# Fitting a minibinder to a mixed surface of inorganic pyrophosphatase

The chemical problem at this site was one of mixed character. Leucine and aromatic side chains lay among glutamates, aspartates and lysines, so a binder had to cover nonpolar surface without stranding the charges beside it. The target was inorganic pyrophosphatase from an unclassified member of the Parcubacteria group, and the binder was a helical protein of 64 residues.

Target sequence: MDYSKLKIGDKTPDIIFALIEIPRGSSNKYEFDLQYETIRLDRVLHSAVYYPGDYGLVPETISDDGDPADILVIISHKTFPGCLLRVKPIGLLLMEDGGKKDFKILGVAYDDPVYTNINSYNDLPNHLIKQVVNFFETYKVLEGKTTKVLGWEDAITAKEYIQKVHNKYLQSRNKP

Starting binder: QPLASDEAVRRAASALRFFLPPPGPGPLSPEELEAEARAIRKRPFARQFSDEDVLRIARALREN

Co-folded model of the target and the binder:
């Protein structure tokens, strides 16, 4: 897979592409490896937990840590590592990992008709949202790492975040 | 367990800083503090916080 050909999409930030790395229900932390140009197992999670949605990255973005922006996608049927899909952003999880900002975009699969009328994280079942928070607060505990969920922001803020991290990517391509 | 410590307040302020305009110059007036607190109060992120904690966040935004 040639990652450099992946685009964020021409309807950004209202509809964006996500490259899925980790399907829902997995305790394997898969990551796209730029050196090998394939999906690599980074590690098996140390805690007896699993990803509560399909998790991956947004092409053509740079977050504060220099990596592409992270996204969790709610979809009726889990995908697979390397799947590219259209996502409607519905919220932003504000959190920290090791004291550094580590925001997670929350979205629904645009091409999943079950979620057509979901426009905000508040439209999802409350317990699902609590599971997402609980997962990200706890999944690294047995790895000796501290994560802290600070709260949620809405879809408008998620789209603003997407635009900012995409603009940072565009600026990095224009620097000498 | 929101905002139990000054460190937690600073973390909340830092997270919101990404989306807020830069703070204006000069000392905080009571009116400016209340205006900033009202803007923060409207955000979904702030729904988990008491009015007192929102004021703590507003003050912390000015310290940066």
């Amino acid at each position: 897979m040639d990652y450099s050909k992946l685009k964020i999409g021409d309807k950004t930030p209202d509809i964006i592409f996500a490259l899925i790395e980790i399907p829902r229900g997995s305790s394997n932390k898969y990551e796209f490896d730029l050196q090998y140009e394939t999906i690599r197992l980074d590690r098996v999670l140390h805690s007896a937990v699993y990803y509560p949605g399909d998790y991956g990255l947004v092409p053509e973005t740079i977050s504060d840590d220099g990596d592409p922006a992270d996204i969790l996608v709610i979809i009726s049927h889990k995908t697979f590592p390397g799947c590219l899909l259209r996502v409607k952003p519905i919220g932003l999880l504000l959190m920290e990992d090791g004291g550094k900002k580590d925001f997670k975009i929350l979205g629904v699969a645009y091409d999943d008709p079950v979620y057509t009328n979901i426009n905000s994280y508040n439209d999802l079942p409350n317990h699902l949202i609590k599971q997402v928070v609980n997962f990200f607060e706890t999944y690294k505990v047995l790895e000796g790492k501290t994560t802290k969920v600070l709260g949620w922001e809405d879809a408008i803020t998620a789209k603003e975040y997407i635009q900012k991290v995409h603009n940072k990517y565009l600026q990095s391509r224009n620097k000498p | 367990q929101p905002l139990a410590s000054d460190e937690a307040v600073r973390r909340a302020a830092s997270a919101l800083r990404f989306f807020l305009p830069p703070p204006g110059p000069g000392p905080l007036s009571p009116e400016e503090l209340e205006a900033e607190a009202r803007a923060i109060r409207k955000r979904p992120f702030a729904r988990q916080f008491s009015d007192e904690d929102v004021l703590r966040i507003a003050r912390a935004l000015r310290e940066n």

All structures and effects on binding described here came from computational prediction, not from laboratory measurement.

The starting binder met the target through its first helix, carrying Arg11, Ser14, Ala15, Phe18 and Phe19, and through Arg43 and the adjoining third helix, carrying Pro44, Phe45 and Gln48. Each mutant was built from and compared with the best design so far, called the template.

## 1. Positions 14, 18 and 45

With serine 14 to tryptophan, phenylalanine 18 to glutamate and phenylalanine 45 to lysine, predicted affinity sank far below the template's. Binder Ser14 had hydrogen-bonded to target Lys101, Phe18 had rested against target Phe103, Tyr161 and Lys164, and Phe45 had covered target Leu94 and Leu150. The mutant could not be placed reliably. Exchanging rings for charges plausibly hurt, but no replacement could be blamed individually.

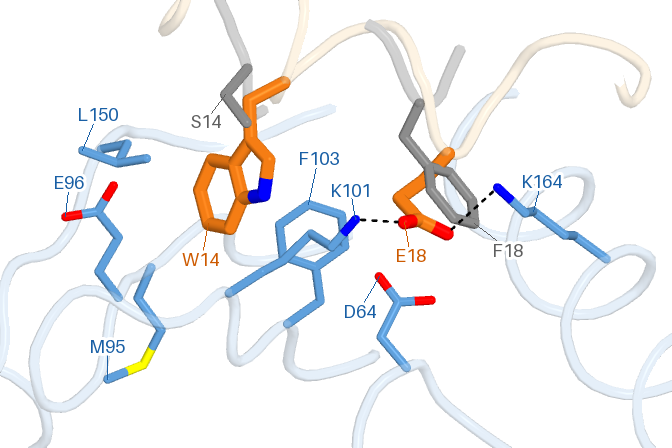
Phenylalanine 18 to glutamate and serine 14 to tryptophan near target Lys101, Phe103 and Lys164, with old side chains gray, new ones orange and target residues blue. These views use one predicted model apiece and draw its polar contacts as dashes; only those that persist from model to model count as bonds in the text.

## 2. Position 15

The binder bearing alanine 15 to tyrosine was predicted to stick far worse than the template. The alanine's methyl group had touched target Phe103, whereas the mutant had no dependable binding geometry. A rigid, hydroxyl-tipped ring probably did not fit that space.

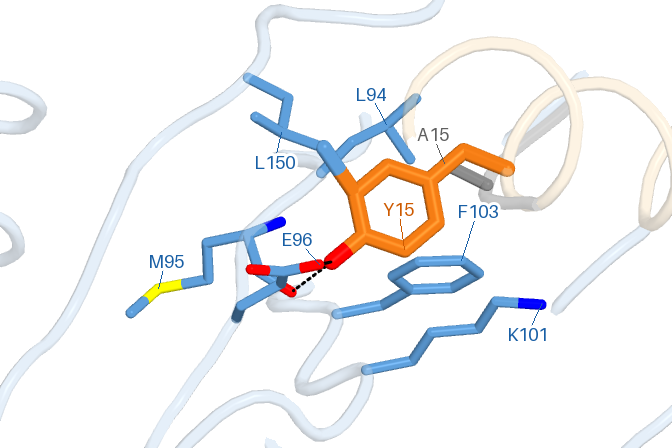
Alanine 15 to tyrosine near target Leu94, Phe103 and Leu150.

## 3. Position 43

Upon replacement of arginine 43 with glutamate, the modelled complex formed far less readily. The binder's arginine had made a salt bridge with target Glu153 and a hydrogen bond to target Thr157. The mutant's placement was uncertain, but reversing the charge presumably turned attraction into repulsion.

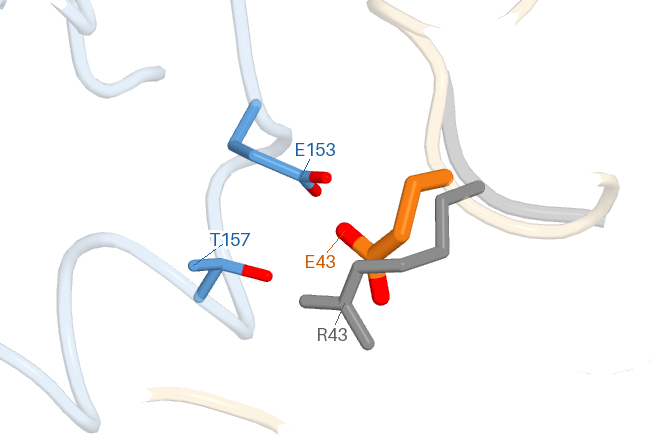
Arginine 43 to glutamate, laid onto the template's pose, beside target Glu153 and Thr157.

## 4. Position 35

In simulations, the alanine 35 to serine mutant was predicted to bind about as favorably as the template. Neither side chain, in the binder's second helix, made steady contact with the target, which probably explained the indifference. Alanine was kept.

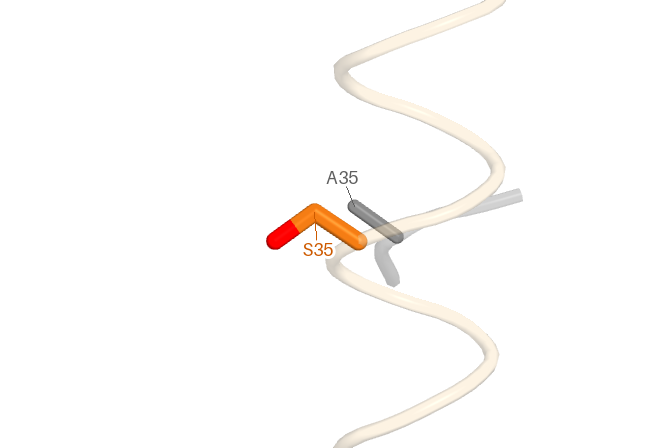
Alanine 35 to serine, with no target residue close enough to be drawn.

## 5. Position 11

Per the model, arginine 11 to glutamine probably left recognition of the target intact. The binder's arginine had formed a salt bridge with target Glu96. Glutamine instead hydrogen-bonded to target Glu96 and Lys148 and lay against Leu150. An amide can both donate and accept hydrogen bonds, which apparently compensated for the lost charge. With no gain, the template kept arginine.

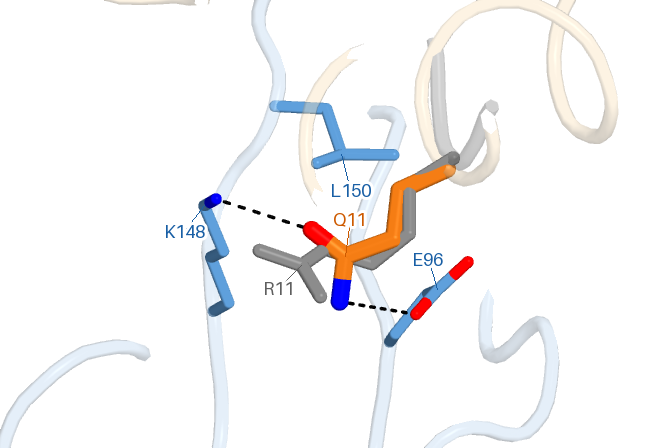
Arginine 11 to glutamine beside target Glu96, Lys148 and Leu150.

## 6. Positions 15, 19 and 45

With alanine 15 to tyrosine, phenylalanine 19 to valine and phenylalanine 45 to leucine, predicted affinity fell far below the template's, and no trustworthy arrangement emerged. Binder Phe19 had been nestled among target Leu92, Phe103, Thr157, Glu160 and Tyr161. Smaller side chains at 19 and 45 might have left gaps, but the tyrosine had been very damaging alone, so their cost could not be read.

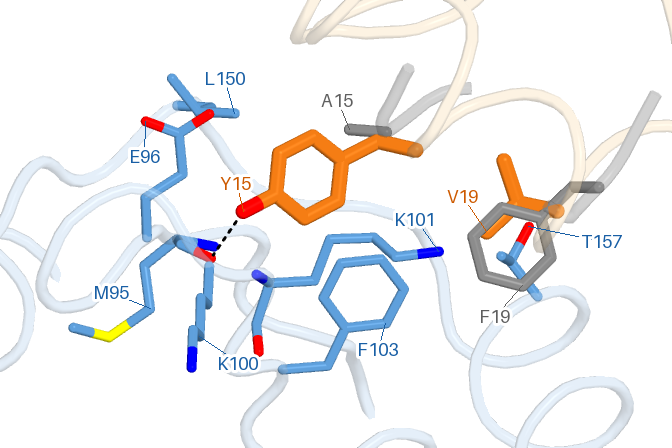
Alanine 15 to tyrosine and phenylalanine 19 to valine near target Phe103, Leu150 and Thr157.

## 7. Position 43

The binder bearing arginine 43 to methionine was expected to stick far worse than the template, and its position on the target was unresolved. Methionine was long and flexible but could not pair with target Glu153. Since a neutral residue also fared badly, the arginine's polar contacts themselves seemed to matter.

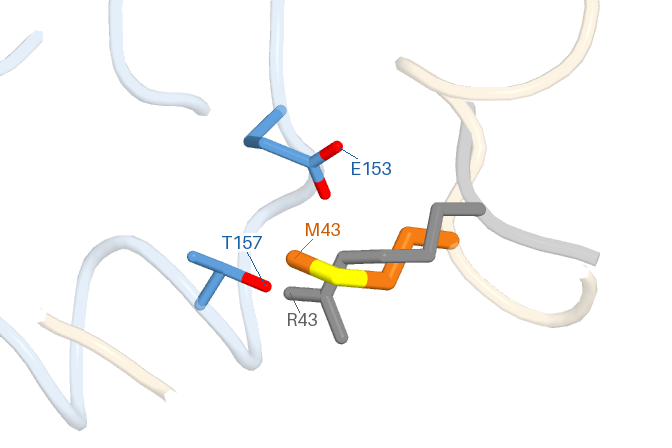
Arginine 43 to methionine beside target Glu153 and Thr157.

## 8. Positions 14, 43 and 47

Upon changing serine 14 to glutamate, arginine 43 to asparagine and arginine 47 to serine, the complex was predicted to form far less readily. Binder Arg47 had only grazed target Asn122, while Ser14 had engaged target Lys101. No reliable pose remained. Losing the salt bridge from position 43 could have sufficed, although the replacements were not separated.

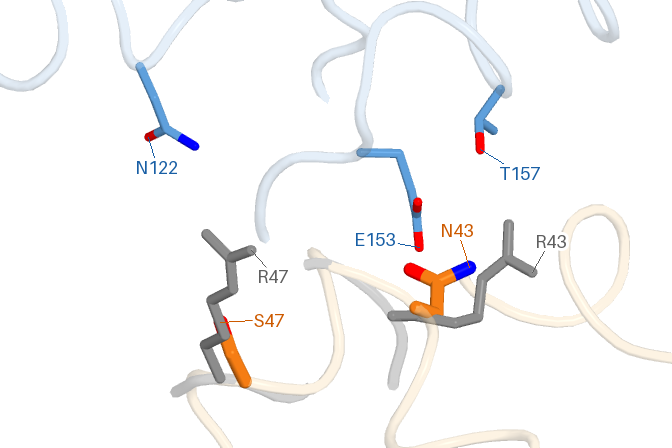
Arginine 43 to asparagine and arginine 47 to serine, laid onto the template's pose, near target Asn122, Glu153 and Thr157.

## 9. Positions 2, 16 and 18

In simulations, the mutant combining proline 2 to arginine, leucine 16 to methionine and phenylalanine 18 to methionine was predicted to bind less favorably than the template, with no convincing placement. Binder Pro2 had lacked a steady contact, and Leu16 had merely brushed target Glu153. Losing the ring of Phe18, beside target Phe103 and Tyr161, was therefore the likeliest cause, though an unproven one.

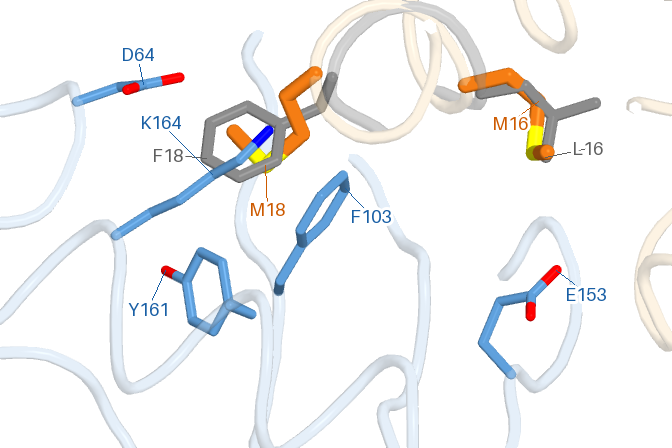
Phenylalanine 18 to methionine and leucine 16 to methionine near target Phe103, Glu153, Tyr161 and Lys164.

## 10. Position 19

Per the model, phenylalanine 19 to lysine probably impaired recognition, and the new contacts could not be established. Target Glu160 offered a possible charge partner, but the binder's ring had also covered target Leu92, Phe103 and Tyr161. A flexible, charged chain was presumably a poor substitute in that largely nonpolar hollow.

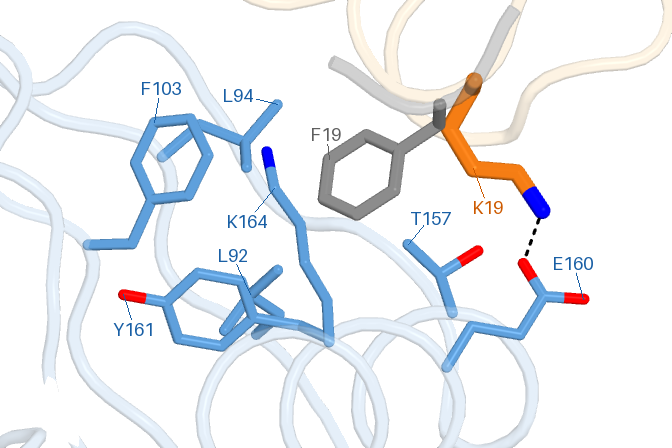
Phenylalanine 19 to lysine among target Leu92, Phe103, Glu160 and Tyr161.

## 11. Position 48

The glutamine 48 to leucine mutant's predicted affinity dropped below the template's. The binder's glutamine had hydrogen-bonded to the backbone of target Leu150, which a leucine side chain could not do. The mutant's pose was uncertain, but the result suggested that this strand needed a polar partner here.

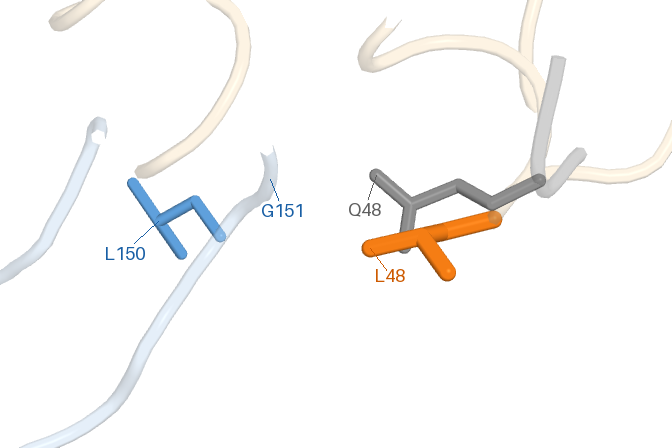
Glutamine 48 to leucine beside target Leu150 and Gly151.

## 12. Position 19

The binder bearing phenylalanine 19 to tryptophan was predicted to stick worse than the template and could not be docked with confidence. Aromatic character alone was evidently insufficient. Taken with the lysine result, this suggested that the hollow between target Leu92, Phe103 and Tyr161 selected for size and shape as well as nonpolarity.

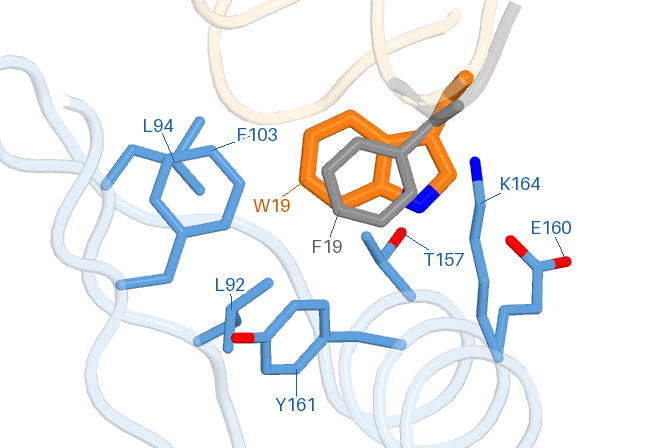
Phenylalanine 19 to tryptophan among target Leu92, Phe103, Thr157 and Tyr161.

## 13. Position 45

Upon replacement of phenylalanine 45 with aspartate, the computed complex formed far less readily and had no well-defined geometry. The binder's ring had lain across target Leu94, Leu150, Gly151 and Glu153, while its backbone hydrogen-bonded to that of target Trp152. Aspartate probably left this surface uncovered and brought a negative charge near Glu153.

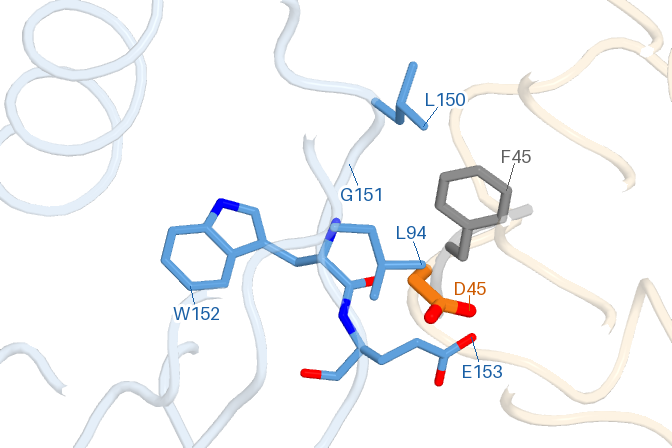
Phenylalanine 45 to aspartate, laid onto the template's pose, near target Leu94, Leu150, Trp152 and Glu153.

## 14. Position 44

In simulations, the proline 44 to aspartate mutant was predicted to bind more favorably than the template. The proline, at the start of the binder's third helix, had leaned against target Asp154. Aspartate gained a hydrogen bond to target Tyr121, which apparently outweighed having the like charge of Asp154 nearby. This mutant became the template.

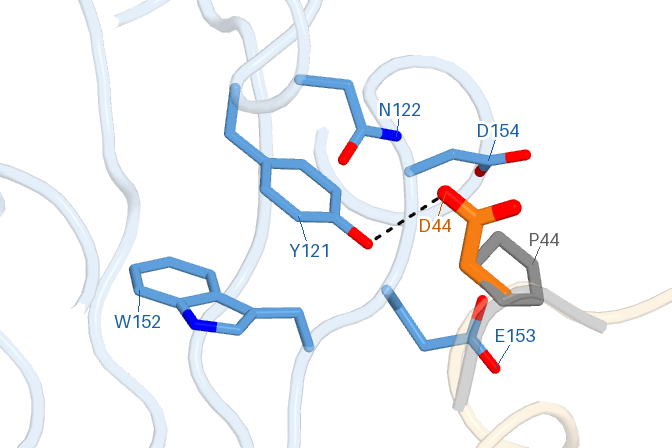
Proline 44 to aspartate near target Tyr121 and Asp154.

## 15. Position 45

Per the model, phenylalanine 45 to tryptophan probably enhanced recognition. The indole still covered target Leu150 and Gly151, and the residue now hydrogen-bonded to target Glu153, although the contact with Leu94 and the backbone bond to Trp152 disappeared. A broad ring with a hydrogen-bond donor plausibly suited this boundary between nonpolar and acidic surface.

The binder's first helix also changed partners. Its Arg10 took over the salt bridge to target Glu96 from Arg11, its Glu7 came near that same acid, and its Ala12 met target Leu150 as Arg11 left it. Binder Phe18 lost a backbone hydrogen bond with target Lys164. The gain thus might not have been purely local. Tryptophan was carried forward with Asp44.

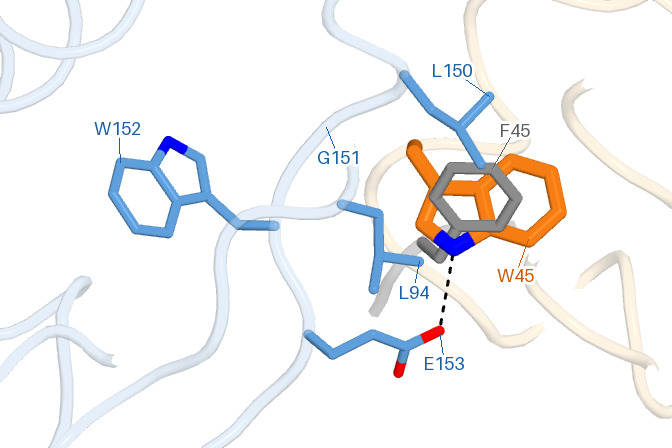
Phenylalanine 45 to tryptophan near target Leu150, Gly151 and Glu153.

## 16. Positions 15, 44 and 55

With alanine 15 to leucine, aspartate 44 to proline and leucine 55 to arginine, predicted affinity rose above the template's. Binder Ala15 had by then touched target Leu94 and Phe103; leucine kept these and reached Met95, Glu96, Lys101 and Leu150. The restored proline gave up the bond to target Tyr121 and rested on target Trp152 and Glu153. Position 55 stayed clear of the target. Binder Arg11 reclaimed the Glu96 salt bridge from Arg10, and Phe19 reached target Leu94.

Leucine plausibly filled space that tyrosine's longer, rigid ring could not fit, but no mutant isolated its contribution. All three replacements entered the template.

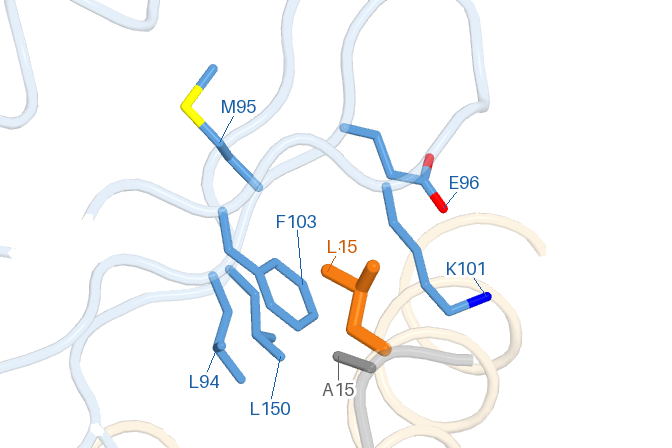
Alanine 15 to leucine among target Leu94, Met95, Glu96, Lys101, Phe103 and Leu150.

## 17. Position 12

The binder bearing alanine 12 to serine was predicted to stick far worse than the template. Both side chains touched target Leu150, so the contacts did not explain the large loss. Burying a hydroxyl against leucine, or weakening the binder's helix, were possible causes.

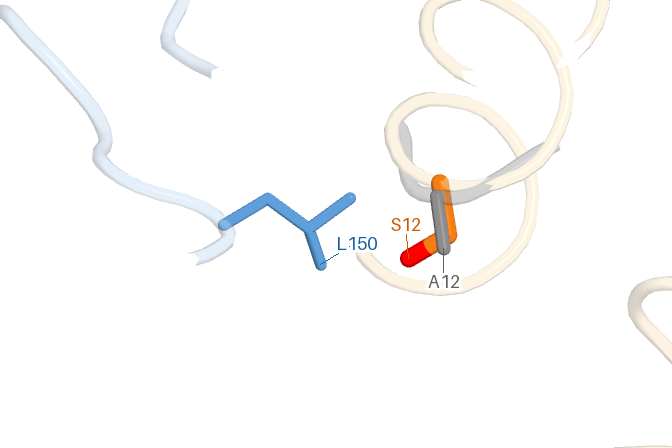
Alanine 12 to serine beside target Leu150.

## 18. Position 45

Upon replacement of tryptophan 45 with asparagine, the modelled complex formed far less readily, and its geometry became unreliable. Asparagine could donate a hydrogen bond in principle, but it was probably too small and polar to replace the indole over target Leu150 and Gly151.

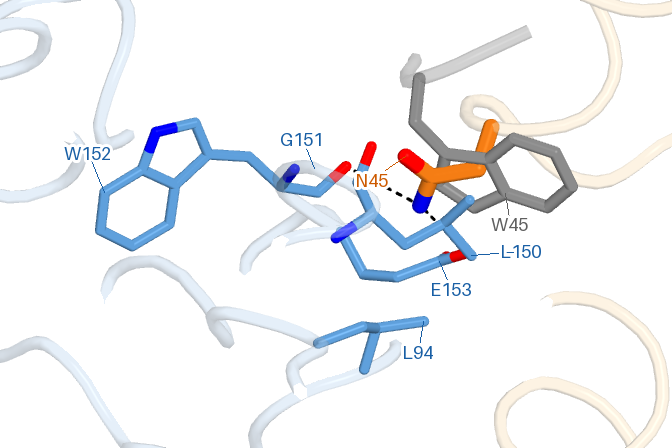
Tryptophan 45 to asparagine near target Leu150, Gly151 and Glu153.

## 19. Position 45

In simulations, the tryptophan 45 to phenylalanine mutant was predicted to bind far less favorably than the template and lacked a credible pose. Phenylalanine had served in the starting binder, but its ring could not hydrogen-bond to target Glu153. The size of the loss suggested that the interface, now containing binder Leu15, had come to depend on the indole.

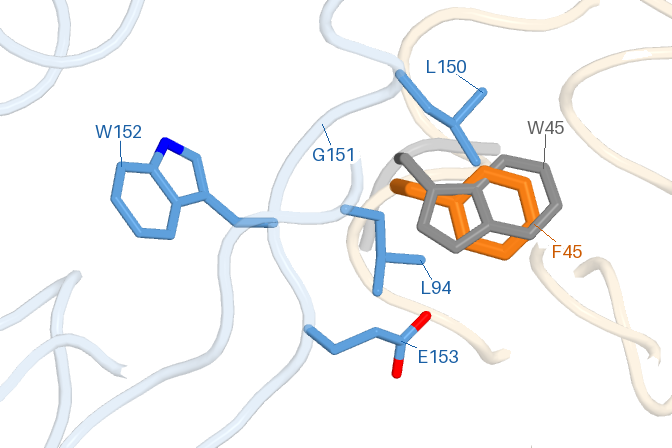
Tryptophan 45 to phenylalanine near target Leu94, Leu150, Gly151 and Glu153.

## What the target asked of a binder

The best design was mutant 16, which differed from the start by Leu15, Trp45 and Arg55. It was predicted to bind far better than the starting binder, with a confidently modelled interface.

Final binder: QPLASDEAVRRAASLLRFFLPPPGPGPLSPEELEAEARAIRKRPWARQFSDEDVRRIARALREN

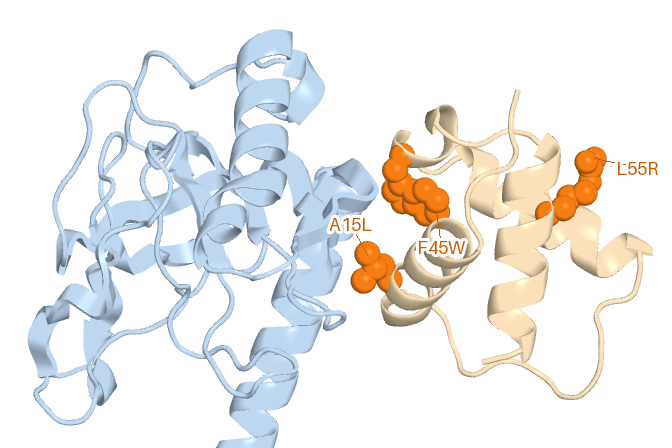
The whole final complex, with the target pale blue, the binder pale orange and side chains that differ from the start as orange spheres.

The predictions favored a nonpolar face on the binder's first helix: alanine at 12 against target Leu150, and phenylalanines at 18 and 19 around target Phe103 and Tyr161, with leucine at 15 between them. The evidence for 18 and for Leu15 came only from combined replacements. On the third helix they favored tryptophan at 45, covering target Leu150 and Gly151 while bonding to Glu153.

Among the binder's polar residues, they favored arginine at 43 for target Glu153 and glutamine at 48 for the backbone of target Leu150. Ser14 retained its bond to target Lys101 but was never changed alone. Position 11 accepted arginine or glutamine, and both proline and aspartate at 44 appeared in improved designs.

The predictions argued against serine at 12, tyrosine at 15, lysine or tryptophan at 19, an acidic or neutral residue at 43, leucine at 48, and small polar side chains or a return to phenylalanine at 45.